# Fitting a minibinder to a halobacterial hydrolase

The binder covers a patch of strand, short helix and loop on a putative metal-dependent hydrolase from Halobacteria. This surface mixes nonpolar side chains with charged ones and with backbone open to hydrogen bonding.

Target sequence: MRDLTHQIETEMQTYPGDPAVTVSSATTVEADGAAVERVELGSHTGTHVDAPAHVIPDGRTLDTFELDAFAFDAVRVDCRALGAREAIPAALVPTGTDADCVVFDTGWADHWGTPRYRDHPYLSPEAGEACAEAGVAVATDTLSPDPTPPADADESDDAGDTTDAPVHEAVLGAGQLIVENLTGLGGLRRFELRALPLALAGDGAPVRAAAVESSATDSVGSR

Starting minibinder, 64 residues: GAAADGGVSAAERERFLDALREYYEWIFSDDMSAEEREEHIQALADDFIQSGKYRAWLEIYLNQ

Predicted complex (target, then binder):
């Protein structure tokens, strides 16, 4: 099993405008006999899953999905040749797959916690429509499958474009889930993506994301 | 490769198609026909070539 999750920590990177993250001591072993932390975070913090309710009026909430919906038969699509703010073309969407989730690996997880992370590749509107038509969930190692505002958005003409989220609308509008901010995807092909959310009845929740490879080799133990 | 055909020779394009066929072999469902698989692979290769980054894409898929 491989961990695909970013650590939750105070002042971690968030989507622009989302709630800040704090982790603080509520009690300590020394003073109180037990350690407890207080955690404050938004529902779309770090590695997380989006429900249709995130952007679709009267869309399904997380609690309406069976738990098995968060264990995906996933395929990794390698997008690492794309540079900053380049669009993932519809041709990369495997229209003939029997997988239920397509994981777009951009390599942008390497920029996590930096301003450059916001300049991630994104799914073209046509790629989002292809995913919706295929009836697949979408997962990425980026802040969003749509463009994120650049760090200097007030100096950019594209500020209005970043409020336009055609991939969220297409995929969530089709009743599918989105998993964002994955990490550690290198070398995966076909695998079970386990992204079980906190049991929140809302628009999204943080997950502990993990990969279980169905075709894992025993060669590691044979020497 | 010849610049007249977008900077990609026929031999280079065929190498790229072979790399994509090998990578996508495990992605396509068993129900997808050989013709449908080939059409998808051809469209993908053409898109990568039109992007002007096919050599970067080829390197990625050969190192899978």

All structures and effects on binding here come from computational prediction, not measurement.

At the start, the binder's first helix and the loop after it reach target residues V75, R76, P94, G96 to D98, and R189. Its second helix meets the target's A91 and L92, and its third follows the target loop from D78 to L82. Each step makes one or two swaps in the current lead, the best design so far.

## 1. Y23N and I27Y

In the binder's first helix, Y23 hydrogen-bonds to the backbone of target R76, while I27 rests on target V75 and P94 and bonds through its backbone to T97. What happens if the first shrinks and the second grows?

Result: Predicted affinity falls, and the starting design remains the current lead. The variant has no reliable placement on the target. Asparagine may be too short or tyrosine too bulky, but their effects cannot be separated.

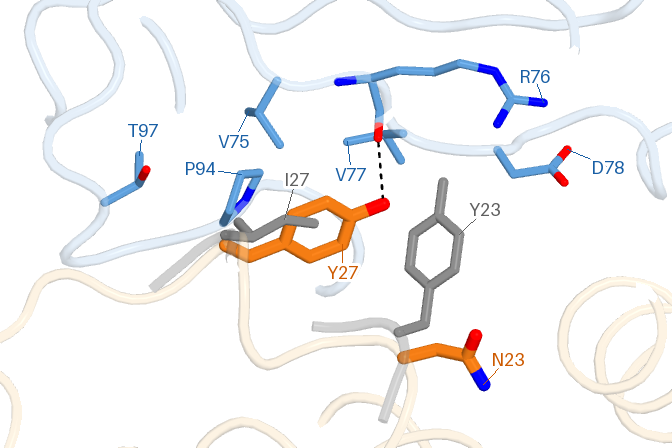
Y23N and I27Y, with old side chains in gray, new ones in orange, and target residues including V75, R76 and P94 in blue. Each close-up shows one of several predicted models, with close polar atoms joined by dashes; some don't hold up in repeat predictions, and the text doesn't count them.

## 2. E25A

Binder E25, also in the first helix, has no lasting contact with the target. Does trimming it to alanine matter?

Result: Predicted affinity is about unchanged, and the swap is not kept. Alanine finds no partner either. The binder shifts, trading second-helix contacts for others with no clear net effect.

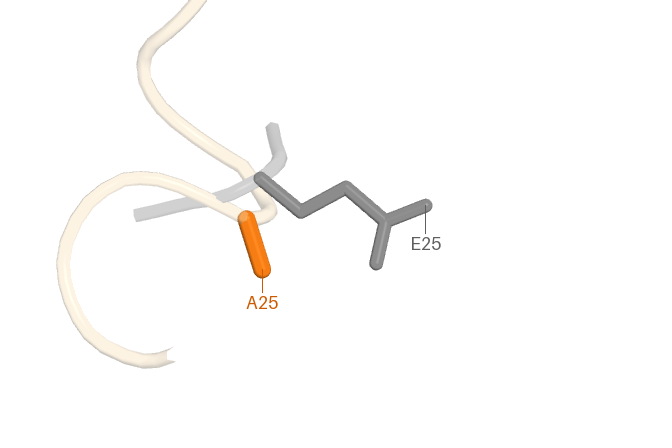
E25A, with no target residue near enough to be drawn.

## 3. H40F

H40, in the binder's second helix, only grazes target V93, P94 and T95. How does phenylalanine fare there?

Result: The swap is expected to enhance affinity and enters the current lead. F40 lies against target P94, and a nonpolar aromatic face probably suits the proline ring better than polar histidine does. Elsewhere, binder K53 gains contact with target A81, while a few other contacts lapse.

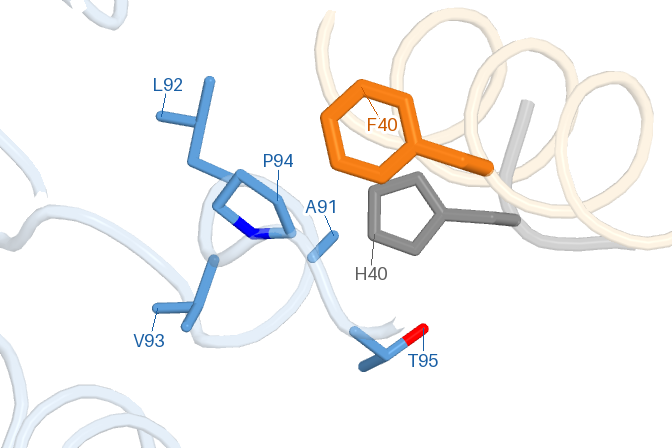
H40F beside target residues A91 to T95.

## 4. F40D and L44Y

In the binder's second helix, F40 now covers target P94, and L44 touches target L92. What follows from aspartate at the first and tyrosine at the second?

Result: Predicted affinity falls sharply, so both swaps are dropped. No dependable bound arrangement emerges. A charge against proline could be costly, and tyrosine could crowd the site, but neither is tested alone.

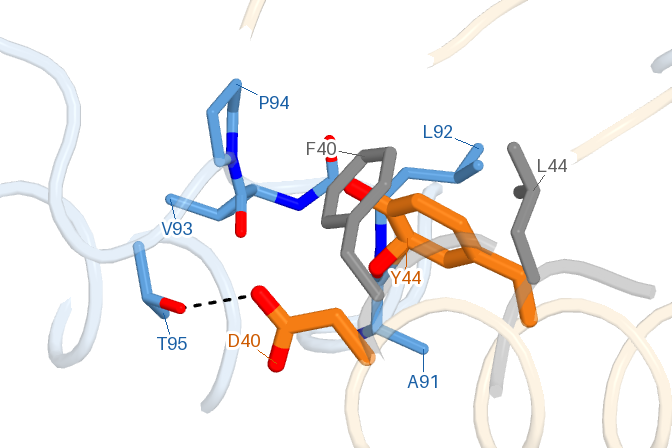
F40D and L44Y near target L92 and P94.

## 5. Y23H and W26E

In the current lead, Y23 hydrogen-bonds to target R76 and touches D78, while W26, one turn along, leans on target R189 and R190. How do histidine and glutamate suit these charged neighbors?

Result: The pair is expected to reduce affinity greatly and is set aside. The binder cannot be placed with confidence, so any attraction between glutamate and the arginines appears insufficient.

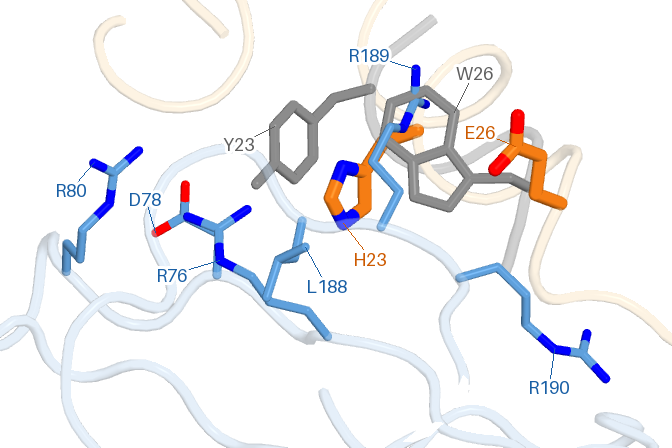
Y23H and W26E with target R76, D78, R189 and R190.

## 6. Y23H

Here binder W26 stays, and only Y23, the partner of target R76 and D78, changes. What does histidine do alone?

Result: Predicted affinity again falls steeply, and the current lead stands. The binder's position is once more uncertain. Y23H is enough for a large loss, perhaps because histidine lacks tyrosine's reach, so step 5 says little about W26E.

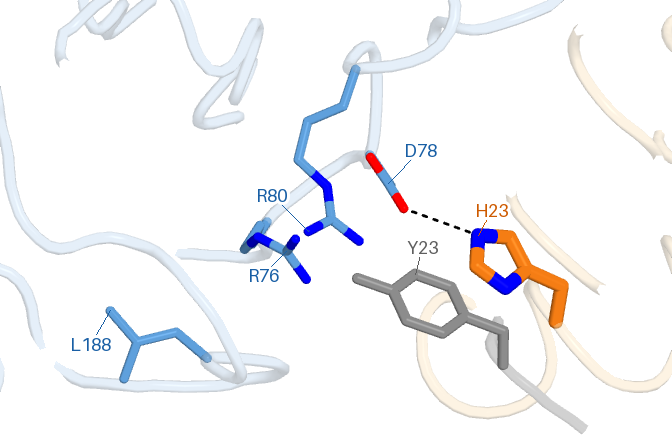
Y23H near target R76, D78, R80 and L188.

## 7. W26L and F28L

Binder W26 lies against target R189 and R190, and F28, in the binder's following loop, just brushes target G96. What if both aromatics become leucine?

Result: Predicted affinity rises markedly, and both swaps join the current lead. The backbone of L26 hydrogen-bonds to target R190, and L28 settles on G96. Binder Y23 gains a bond to the backbone of target R76 and trades contact with D78 for R189, while binder S29 loses some contacts. Smaller side chains may let the helix seat more closely, though neither swap can take the credit alone.

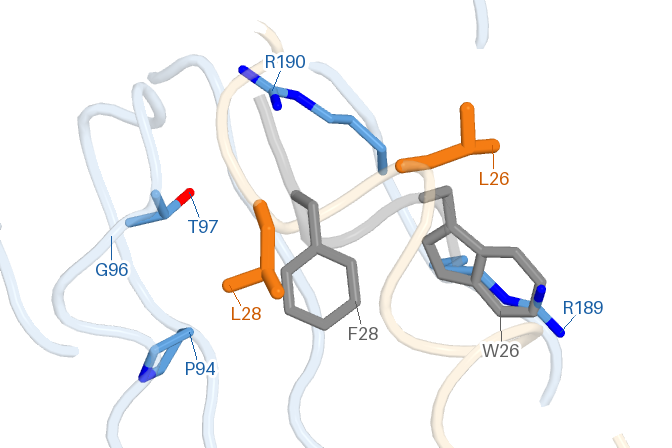
W26L and F28L with target G96, R189 and R190.

## 8. W57V and Y61N

In the binder's third helix, W57 spans target C79, A81, L82 and L92, and Y61 rests on target D78 and bonds to its backbone. What do smaller side chains do here?

Result: A large fall in predicted affinity rules the pair out. V57 scarcely reaches target A81, N61 has no stable partner, and three other residues in the helix lose contacts. The two rings together probably fill space that their replacements cannot.

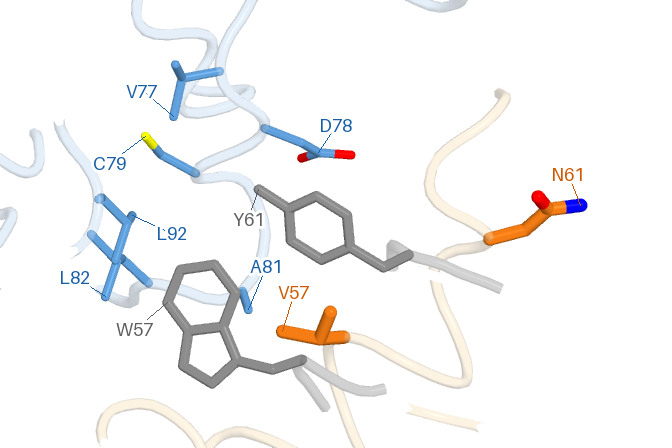
W57V and Y61N with target D78, C79, A81, L82 and L92.

## 9. Y23H

With the leucines in place, binder Y23 bonds to both the side chain and backbone of target R76 and touches R189. How does histidine behave in this setting?

Result: It is expected to reduce affinity substantially, and tyrosine stays. H23 touches target D78 but makes neither bond to R76. New contacts from binder Y24 to target L92 and P94 apparently do not compensate.

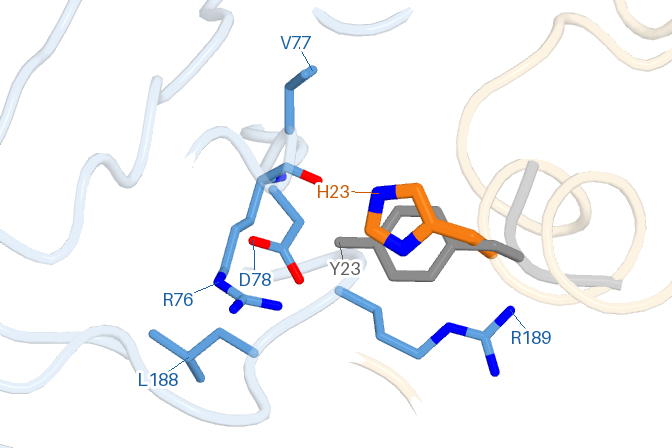
Y23H beside target R76, D78 and R189.

## 10. S29Y

Binder loop residue S29 shares a backbone-to-backbone hydrogen bond with target G96 and touches D98. What does a much larger side chain bring?

Result: Predicted affinity falls a long way, so serine is retained. Y29 only skims G96 and D98, and the bond is gone. Its bulk probably holds the two loops apart, which is how a side-chain swap can cost a backbone interaction.

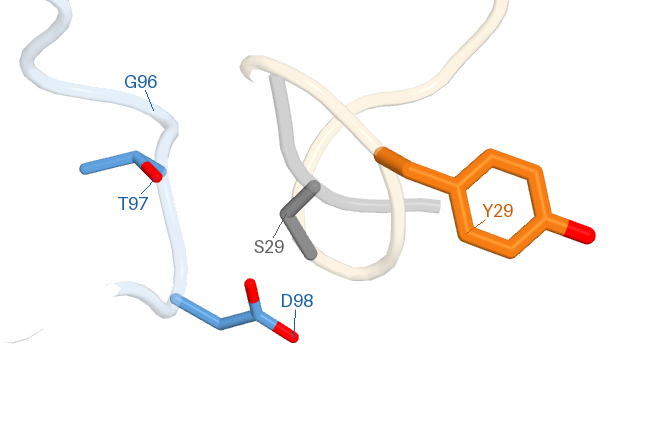
S29Y with target G96, T97 and D98.

## 11. M32H

M32, in the same binder loop, also sits against target G96. Does it matter if histidine takes its place?

Result: The swap is expected to reduce affinity and is discarded. H32 still touches G96, and binder F40 even gains target V93, so the contacts do not explain the loss.

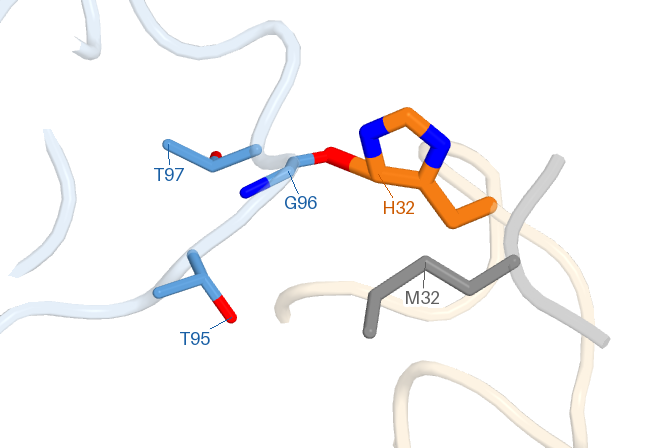
M32H near target T95, G96 and T97.

## 12. I27M and D47G

Binder I27 contacts target V75, P94 and R189 and bonds through its backbone to T97. D47, in the binder's second helix, touches target A91. What comes of methionine and glycine here?

Result: Predicted affinity falls heavily, and neither swap is kept. M27 loses only R189, G47 has no lasting contact, and binder Q64 loses its bond to target R76. Glycine may loosen the helix, or methionine may fit less snugly; the step cannot tell which.

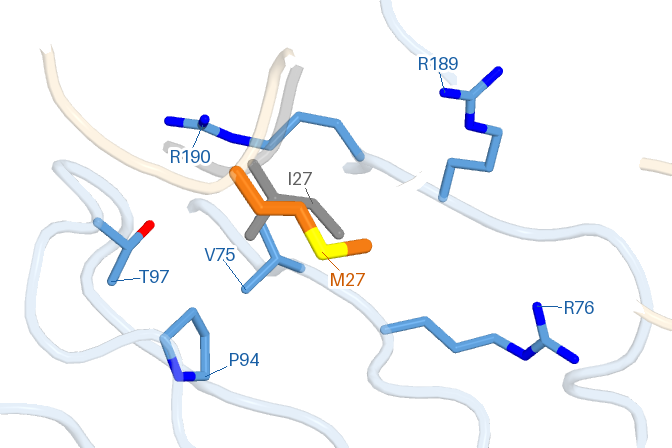
I27M among target V75, P94, T97 and R189.

## 13. F48N

F48, in the binder's second helix, presses against target L92. How does small, polar asparagine compare?

Result: Affinity is expected to fall greatly, and F48 remains. The model offers no trustworthy complex. Asparagine is presumably a poor partner for leucine, and losing the ring may also weaken the binder's own core.

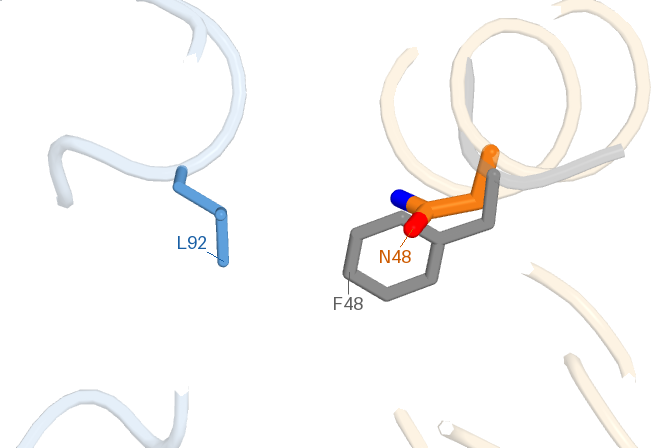
F48N beside target L92, with the variant laid onto the earlier design's pose.

## 14. F40I

Binder F40 rests on target P94. Isoleucine is nonpolar too, but branched and shorter, so what does the change of shape do?

Result: Predicted affinity falls sharply, leaving phenylalanine in place. I40 holds no consistent target contact. Together with the original histidine, this suggests that the position needs both a ring's reach and a nonpolar surface.

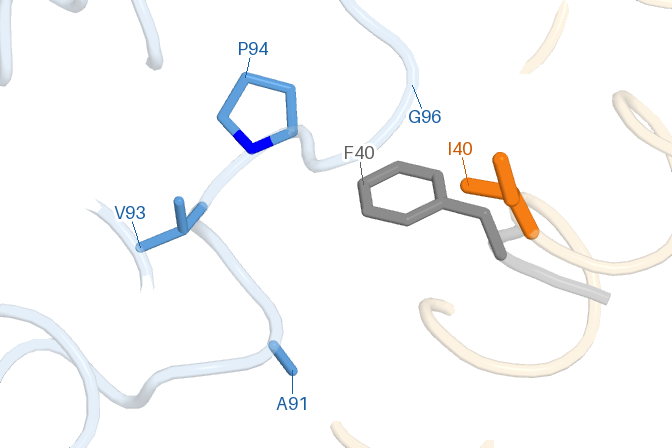
F40I with target A91, V93, P94 and G96.

## 15. I60D

I60, in the binder's third helix, lies across target D78, R80 and A81. How does aspartate fare near both an acid and a base?

Result: The swap is expected to reduce affinity severely and is rejected. D60 hardly meets R80, and the binder shifts, gaining some contacts but losing its backbone bonds to target R190 and T97. Lost nonpolar packing and repulsion from target D78 are plausible causes.

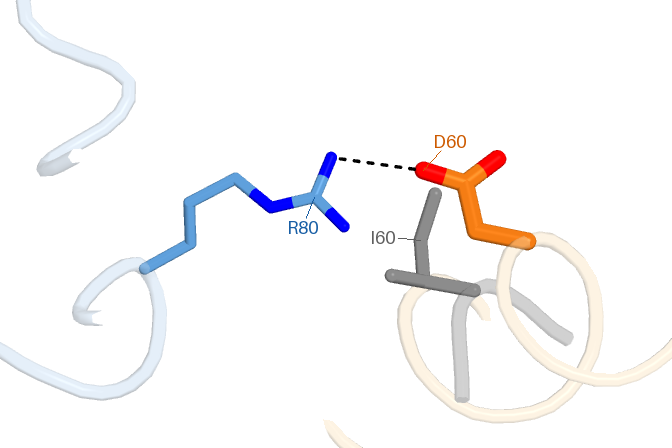
I60D near target R80, with the old binder laid onto the new pose.

## 16. D47E

Binder D47 touches A91 in the target's short helix. What does one extra methylene do, with the charge unchanged?

Result: Predicted affinity rises, and the current lead takes on D47E. E47 keeps A91 and also reaches target P89. It forms no salt bridge with the target, so the gain likely comes from added packing.

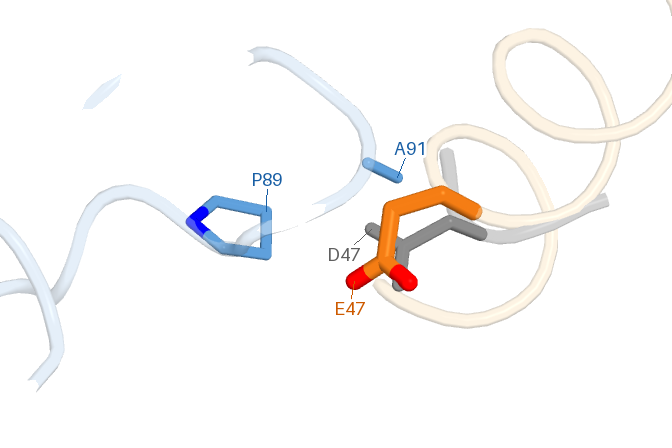
D47E beside target P89 and A91.

## 17. Y23H

In the binder carrying E47, Y23 still bonds twice to target R76 and touches R189. What does histidine do now?

Result: Predicted affinity falls far below that of the current lead, which is kept. H23 bonds through its backbone to target R189, but both bonds to R76 vanish. The repeated loss points to tyrosine's length and hydroxyl as the likely requirement.

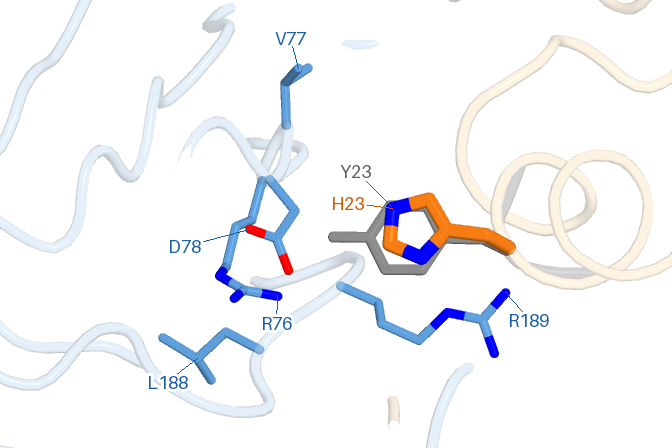
Y23H with target R76, V77, D78, L188 and R189.

## The resulting design

The best design overall comes from step 16 and carries W26L, F28L, H40F and D47E. Its predicted affinity is far above that of the start, and its interface is modelled with confidence.

Final sequence: GAAADGGVSAAERERFLDALREYYELILSDDMSAEEREEFIQALADEFIQSGKYRAWLEIYLNQ

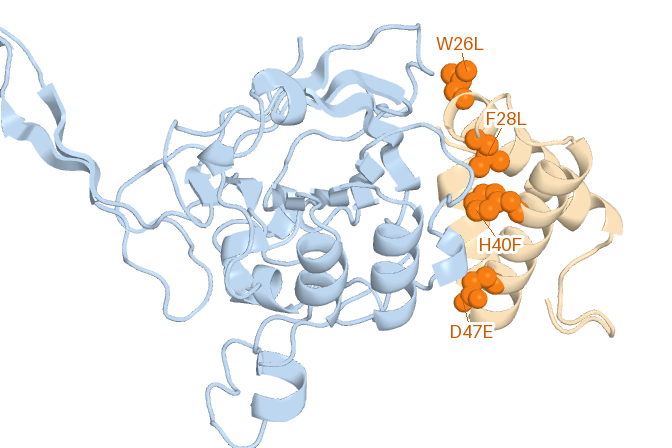
The whole final complex, with the target in pale blue, the binder in pale orange, and side chains that differ from the start as orange spheres.

## What this target wants

In the binder's first helix, the predictions favor tyrosine at 23, hydrogen-bonded to target R76, and isoleucine at 27 over target V75 and P94. They favor leucines at 26 and 28 as a pair, with small S29 and flexible M32 against target G96.

In the second helix, they favor phenylalanines at 40 and 48, against target P94 and L92, leucine at 44, and a glutamate at 47 long enough to reach target P89. In the third, large W57 and Y61 and nonpolar I60 cover the target loop that begins at D78. The evidence for binder positions 27, 44, 57 and 61 comes only from paired swaps.

The predictions argue against histidine at binder positions 23 or 32, bulk at 29, isoleucine at 40, and small polar or charged side chains in place of the nonpolar ones at 48 and 60.